# Shaping a minibinder against NifQ

The starting design was a 70-residue minibinder that laid its second helix against the nitrogen fixation protein NifQ from Alphaproteobacteria, with its first helix alongside.

Target sequence: MSDSLHAMLMSGGTGDPFDRHVLACAIASGFAPPDRLLTNTLALSLTDLRLLLETLFPHALGLLDVHPPWRGPQADEPEEPDLRALLYEGRTLGGDPTMARWLTRIITRRSLGAAHLWEDLGLSSRADLVRLMDRHFAPLAARNPGMRWKKFFYRSMCERDGVLLCKAPNCEVCEDYALCFVPDEAPHPATLPLTATPESPRV

Starting binder sequence: SLKEIYEILDREKKAAVKLKDETYEELINDYGFSKQEAYAYLKKHIFQEIIMLGAARYFVKEMIEKEEKQ

Co-folded model of the target and the binder:
């Protein structure tokens, strides 16, 4: 389903081909789990999902016909509102604010996964993720000195007052890196210094 | 004709959506499925047909509109 769904999504529609590629990857990977709803895996309301499909993939509106009667995304995990704020505030100026909002929600939800962010987004490569961030979140992306994206997001959020997210020392010494996005965990008390060279290059 | 093809696809898609709704209710009410279990069943067995009929219907409609624009 996911490879064939991506191909079907890309077989028509309008909009920038790269934006469509990114969203098709997110939709296909988000639809693949047998027991998950697209509104949950994309963190989009049915209204937003409809608008996204009408705008970029009108041939795929049948995805709404298969959405079951219960609607809306699952409740946020504790770190999601802060991560959405980080991304949206770091959006490329002069871009489409609707596209930025969709990408902000999708990236935030997929940052909760355990894999590399590009894998959790269903992208073809790390290069796709770099391009996505440089295109839609340029000011934020410019601040990343070569860290893995989830590590970079966490450190950036730890700079904020009142953040629920842990003030973890760094990803190389934090054995709980993947758990930073696990629900119901209290934030860690403080960030510890890096103990070794950060993972490089950004991949 | 393209209009006849459109009408066939439209009818088949609507019938598949109706079957989906009826199957969902049967799974919940008669087989004791949870909402999550019913959705997983429908996703495995029914959703692909609905999605692909919708896409085919959409593309045929585009072909009709292109012919009408000359």
């Amino acid at each position: 389903m996911s490879d064939s769904l991506h191909a079907m999504l890309m077989s028509g529609g309008t909009g920038d081909p790269f934006d469509r590629h990114v969203l098709a990857c997110a939709i296909a990977s988000g639809f693949a789990p047998p027991d998950r709803l697209l509104t949950n895996t994309l963190a989009l309301s049915l209204t937003d999902l409809r608008l996204l499909l009408e705008t970029l993939f009108p041939h795929a509106l049948g995805l709404l016909d298969v959405h079951p009667p219960w609607r809306g995304p699952q409740a946020d995990e504790p770190e999601e509102p802060d991560l959405r704020a980080l991304l949206y505030e770091g959006r490329t100026l002069g871009g489409d604010p609707t596209m930025a909002r969709w990408l902000t929600r999708i990236i935030t939800r997929r940052s909760l996964g355990a894999a590399h962010l590009w894998e959790d987004l269903g992208l073809s490569s790390r290069a796709d993720l770099v391009r996505l961030m440089d295109r839609h979140f340029a000011p934020l992306a410019a601040r990343n000195p070569g860290m893995r994206w989830k590590k970079f997001f966490y450190r950036s959020m730890c700079e904020r007052d009142g953040v629920l997210l842990c003030k973890a020392p760094n990803c190389e010494v934090c054995e709980d890196y993947a758990l930073c996005f696990v629900p119901d965990e209290a934030p860690h008390p403080a960030t510890l210094p890096l103990t070794a060279t950060p993972e490089s290059p950004r991949v | 004709s393209l209009k006849e093809i459109y009408e066939i696809l439209d009818r088949e898609k609507k019938a598949a959506v109706k079957l989906k709704d009826e199957t969902y209710e049967e799974l919940i009410n008669d087989y004791g499925f949870s909402k999550q279990e019913a959705y997983a069943y429908l996703k495995k067995h029914i959703f692909q047909e609905i999605i692909m009929l919708g896409a085919a219907r959409y593309f045929v409609k585009e072909m009709i509109e292109k012919e009408e624009k000359q």

All structures and effects described here came from a model that predicts and scores interfaces, not from measurement.

On the binder's second helix, K35, Q36 and Y39 met the target loops carrying D35 and W70, and K43 hydrogen bonded to the target's backbone. Binder F47, I50 and I51 covered a hydrophobic patch formed by target F31, L63 and V66, while binder Y58 and F59 rested against target H59. From the first helix, K13 and K20 reached target D65.

Each round was compared with the reference, the best design up to that point.

## The hydrophobic patch and its flanks

Round 1 combined I50Y and Y58Q, and scored far below the starting design. Binder I50 had lain against target V66, and Y58 against target P58 and H59. The variant could not be placed reliably, so either crowding by the new tyrosine or loss of the old ring may have been responsible.

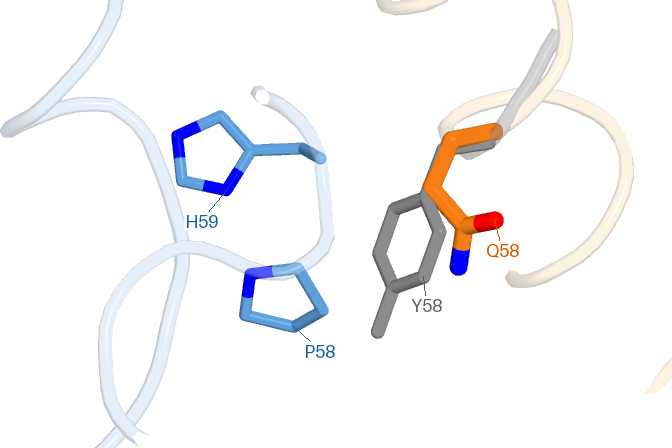
Y58Q laid onto the earlier pose near target P58 and H59, with the old side chain gray, the new one orange and target residues blue. Throughout, dashed lines are the polar contacts of just the one model drawn; the text follows the consensus of the predictions, so the two can differ.

In round 2, Y24E with I50Y was computed to be strongly unfavorable. Binder Y24 had leaned on target W70, and again no dependable pose emerged. The shared I50Y suggested that a bulky, polar-tipped ring fitted poorly beside target V66, although it was never tested alone.

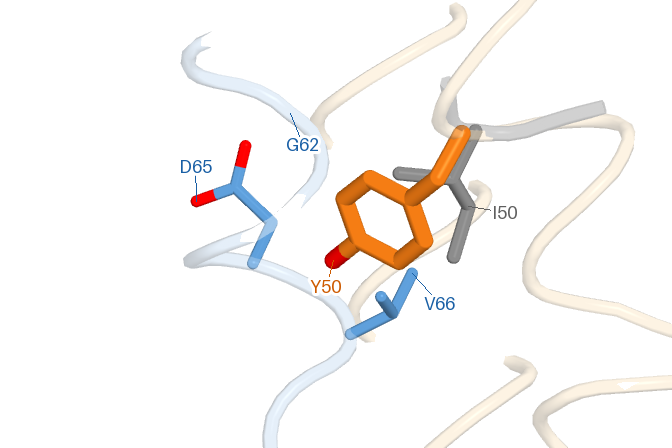
I50Y superimposed on the earlier pose, beside target G62, D65 and V66.

Round 3 made the single change Y31K, which scored above the reference and was carried forward. Neither side chain at this first-helix position kept a steady hold on the target. Lysine generally suits an exposed helix surface, but the contacts did not explain the gain.

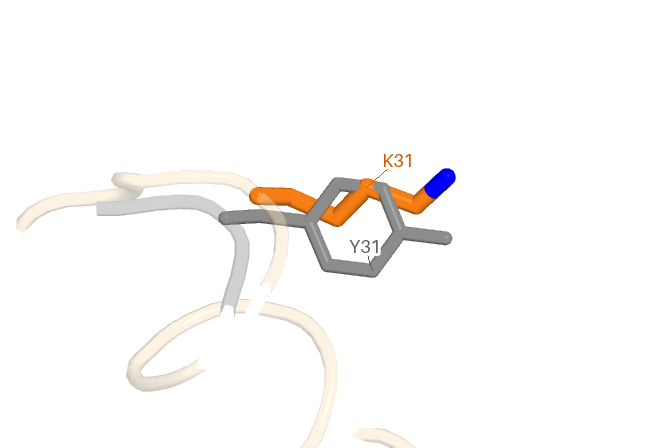
Y31K on the binder, with no target residue near enough to draw.

## The loop-facing side and the middle of the second helix

Round 4 paired K35M with A40L and scored far below the new reference. Binder K35 had rested on target W70, and A40 on target P34. Leucine may have needed more room than the loop allowed, but the pose was uncertain and the two changes could not be separated.

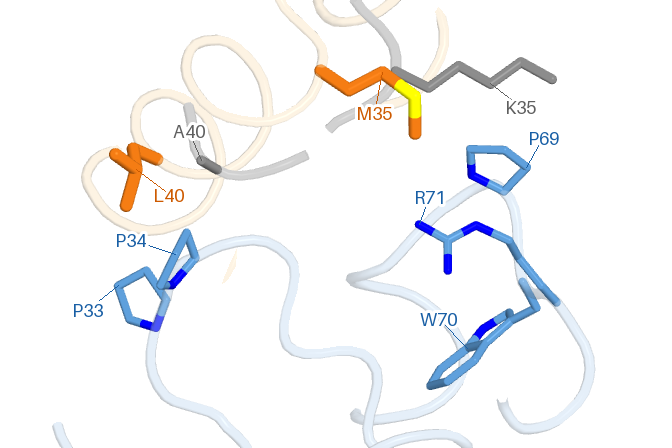
K35M and A40L with target P33, P34, P69, W70 and R71.

Y24R and K43Y, in round 5, were together computed to be unfavorable. Binder R24 lay more fully against target W70 than the tyrosine had. Binder Y43 touched target M1, F31 and R36, but lacked lysine's hydrogen bonds to the backbone of target F31, P33 and R36. Elsewhere, binder V17 gained contact with target D65, while A40 lost target P34 and I51 lost target F31. The new packing probably did not repay these losses.

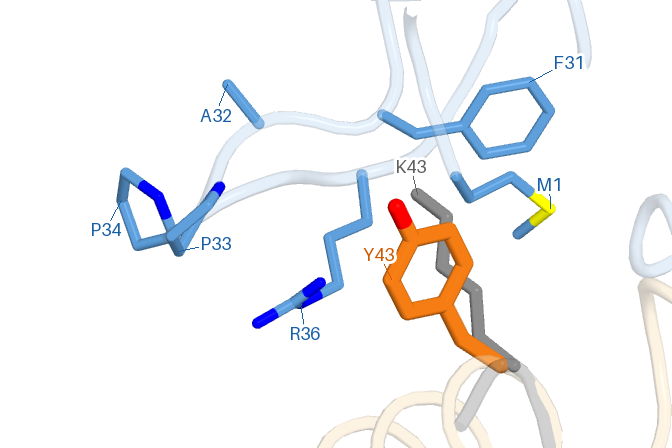
K43Y among target M1, F31, A32, P33, P34 and R36.

Round 6 introduced F47A and G54A, which scored above the reference and were both kept. Binder A47 gave up target F31 but still met V66, and A54 grazed target G62 as well as H59. Binder V17 gained target D65, while I51 lost target V66. A smaller residue at 47 may have let the helix settle better, and alanine in place of glycine may have steadied it.

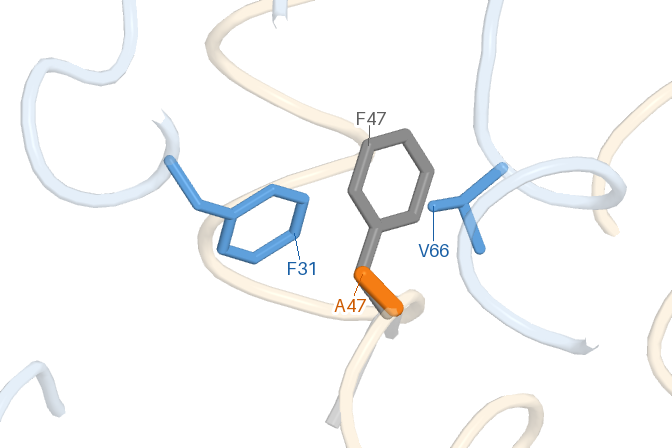
F47A next to target F31 and V66.

In round 7, L42V with I46M was computed to be favorable, and the pair joined the reference. Neither second-helix position made lasting contact with the target, before or after. The benefit was presumably indirect, perhaps arising from the binder's own packing.

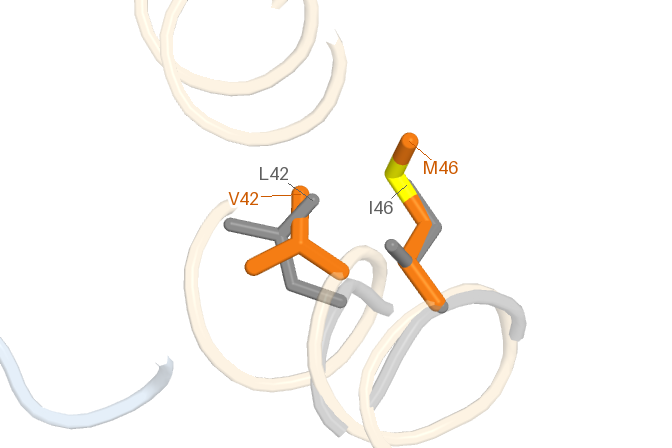
L42V and I46M, with no target residue close enough to show.

## Around target D65 and D35

Round 8 tried V17Y with I51M and scored far below the reference. Binder V17 had sat against target D65, and I51 against target F31 and L63. No reliable pose was found. Tyrosine's bulk or the exchange of branched isoleucine for flexible methionine could each have disturbed the fit.

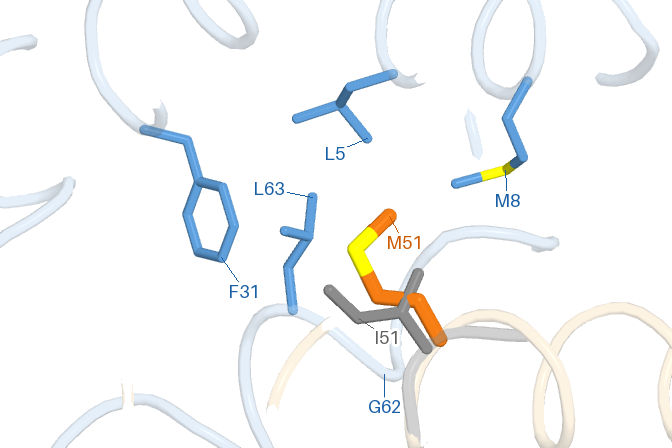
I51M laid onto the earlier pose, among target L5, M8, F31, G62 and L63.

Q36E, in round 9, scored about level with the reference and was not kept. Glutamine had hydrogen bonded to the backbone of target D35, whereas glutamate, which lacks the amide donor, made no steady contact. That bond apparently contributed little.

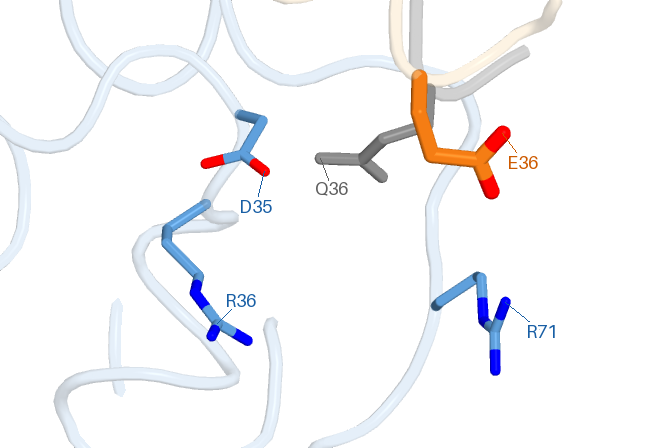
Q36E near target D35, R36 and R71.

Round 10 brought A40Y and A55R, a combination computed to be strongly unfavorable. Binder A40 had nestled against target P34 and D35, while A55 had only brushed target M8 and H59. Both replacements were much larger, so crowding was plausible, though there was no trustworthy pose to confirm it.

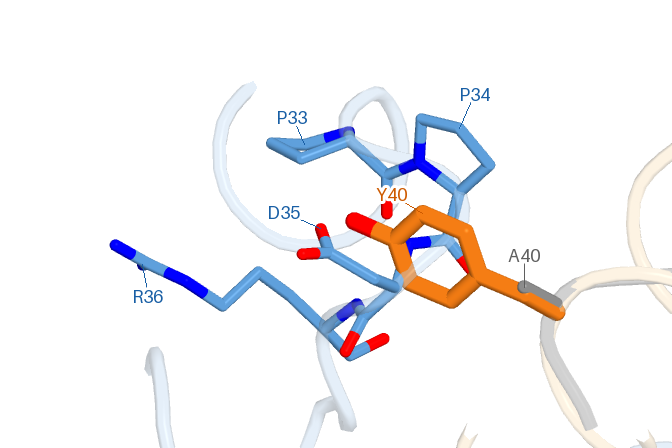
A40Y overlaid on the earlier pose, beside target P33, P34, D35 and R36.

With V17Y and K43W, round 11 scored far below the reference. Binder Y17 formed a hydrogen bond to target D65, but binder K13 lost its salt bridge to that aspartate. Binder W43 lay against target M1, F31 and V66 without lysine's backbone bonds, and I51 lost target F31. As in round 5, an aromatic ring seemed a poor substitute for an ammonium group that can serve several carbonyls, although V17Y may have shared the cost.

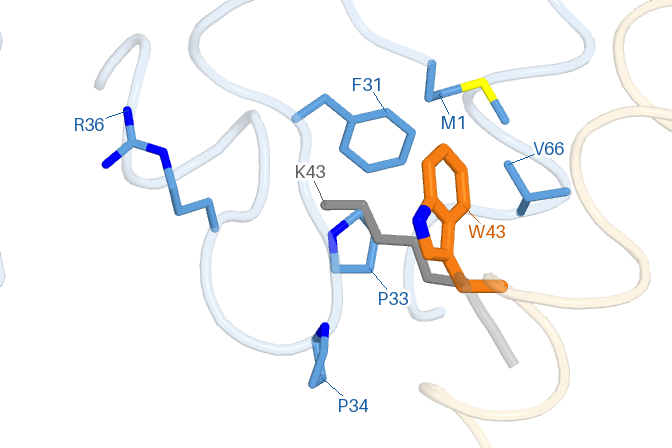
K43W with target M1, F31, P33, P34, R36 and V66.

## From target F31 to H59

In round 12, A47F with F59Y was computed to be strongly unfavorable. The restored binder F47 reached target M1 and F31 in addition to V66. Binder Y59 stayed on target H59 and hydrogen bonded to target S11, but left target G12. Binder Y39 also picked up target D35. Added contacts thus did not ensure a better predicted interface.

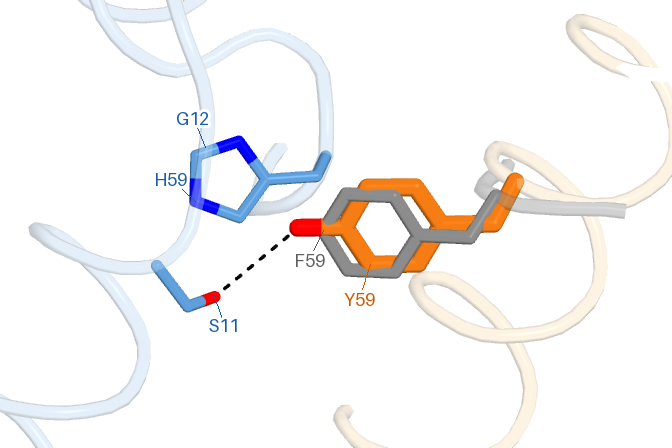
F59Y beside target S11, G12 and H59.

Round 13 made A47F alone and scored below the reference. Phenylalanine touched target F31 and V66 where alanine met only V66, yet the smaller residue was preferred, perhaps because it let the helix seat more easily. This supported a role for F47A in round 6. The steeper drop in round 12 suggested that F59Y had added a cost of its own.

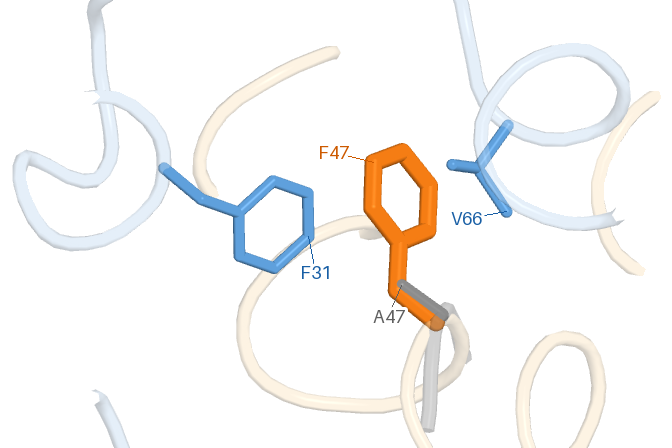
A47F against target F31 and V66.

## The target's W70 and P34 loops

K35P, in round 14, was computed to be roughly neutral, leaving the reference unchanged. Lysine's contact with target W70 disappeared and seemed dispensable. Proline usually disrupts helices, but may have been tolerated because this position lay near the start of one.

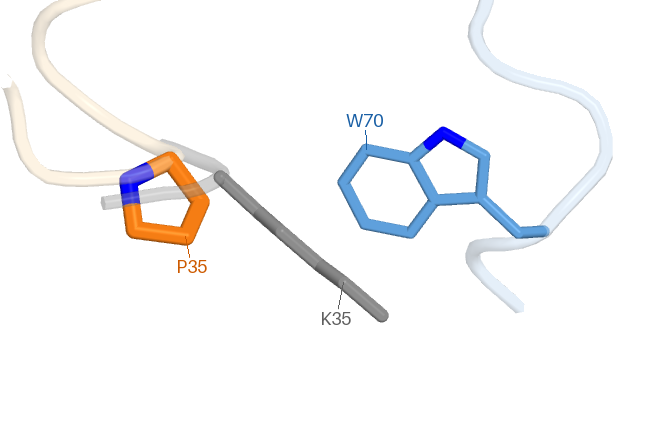
K35P near target W70.

Round 15 combined A40L with A55V and scored far below the reference. The binder's alanines had faced target P34 and D35, and target M8 and H59, respectively, and the variant had no dependable pose. Every enlargement at 40 had ended this way, pointing to limited room, though each came with a second change.

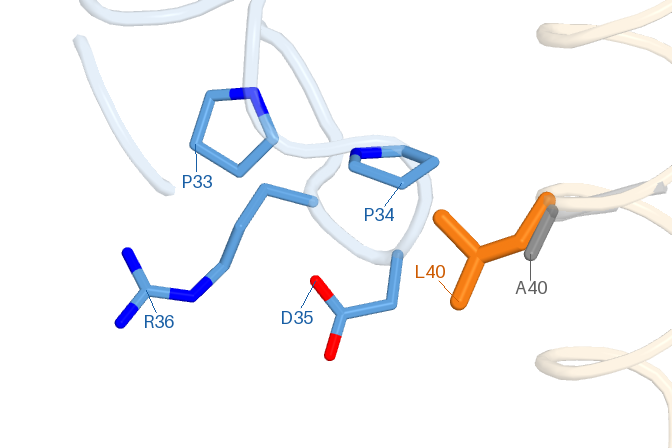
A40L placed on the earlier pose, with target P33, P34, D35 and R36.

In round 16, A40G with K43Y was computed to be unfavorable. Glycine lost alanine's contacts with target P34 and D35, while tyrosine met target M1 and F31 without lysine's backbone bonds. Binder Y39 gained packing against target R36, and I51 shifted from target F31 to V66. The missing lysine was again a likely cause, though glycine could also have loosened the helix.

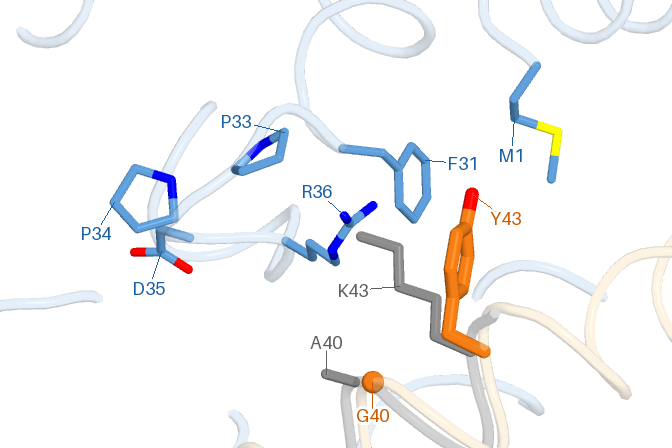
K43Y and A40G among target M1, F31, P33, P34, D35 and R36.

Round 17 tested Q36R, which scored on a par with the reference and was not adopted. Arginine replaced the backbone hydrogen bond to target D35 with packing and a salt bridge to the same residue. Exposed salt bridges often add little because water competes for both charges, which may have applied here.

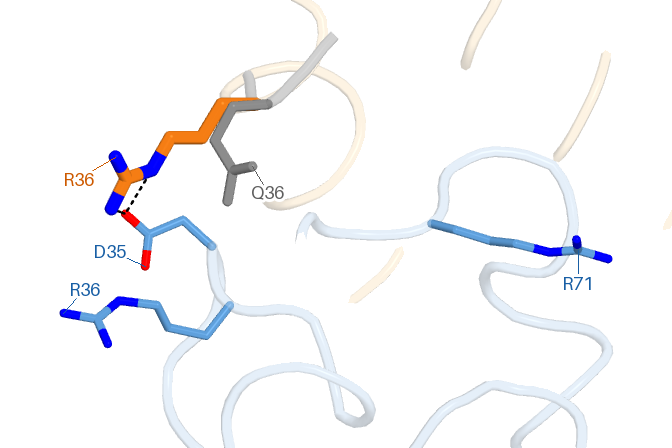
Q36R near target D35, R36 and R71.

## The interface as a whole

The best design came from round 7. It carried Y31K, L42V, I46M, F47A and G54A, scored far above the start and had a confidently predicted interface.

Final binder sequence: SLKEIYEILDREKKAAVKLKDETYEELINDKGFSKQEAYAYVKKHMAQEIIMLAAARYFVKEMIEKEEKQ

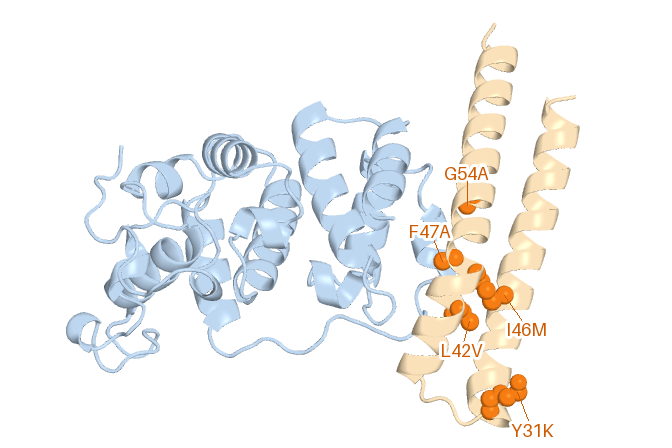
The final complex, with the target pale blue, the binder pale orange and side chains that differ from the start as orange spheres.

The predictions favored a lysine at binder position 43, bonded to the backbone of target F31, P33 and R36. Over the target's F31, L63 and V66 patch, they favored a small A47 beside aliphatic I50 and I51. The best design also kept aromatic Y58 and F59 on target H59, Y39 on target L37 and P68, and M52 on target M8, with K13, V17 and K20 around target D65. Binder positions 35 and 36 tolerated the replacements tried, and some gains came from outside the contact surface.

The predictions argued most directly against phenylalanine at binder position 47. On the less certain evidence of paired changes, they also favored avoiding aromatic rings at 43, tyrosine at 17, 50 or 59, and side chains larger than alanine at 40 or 55.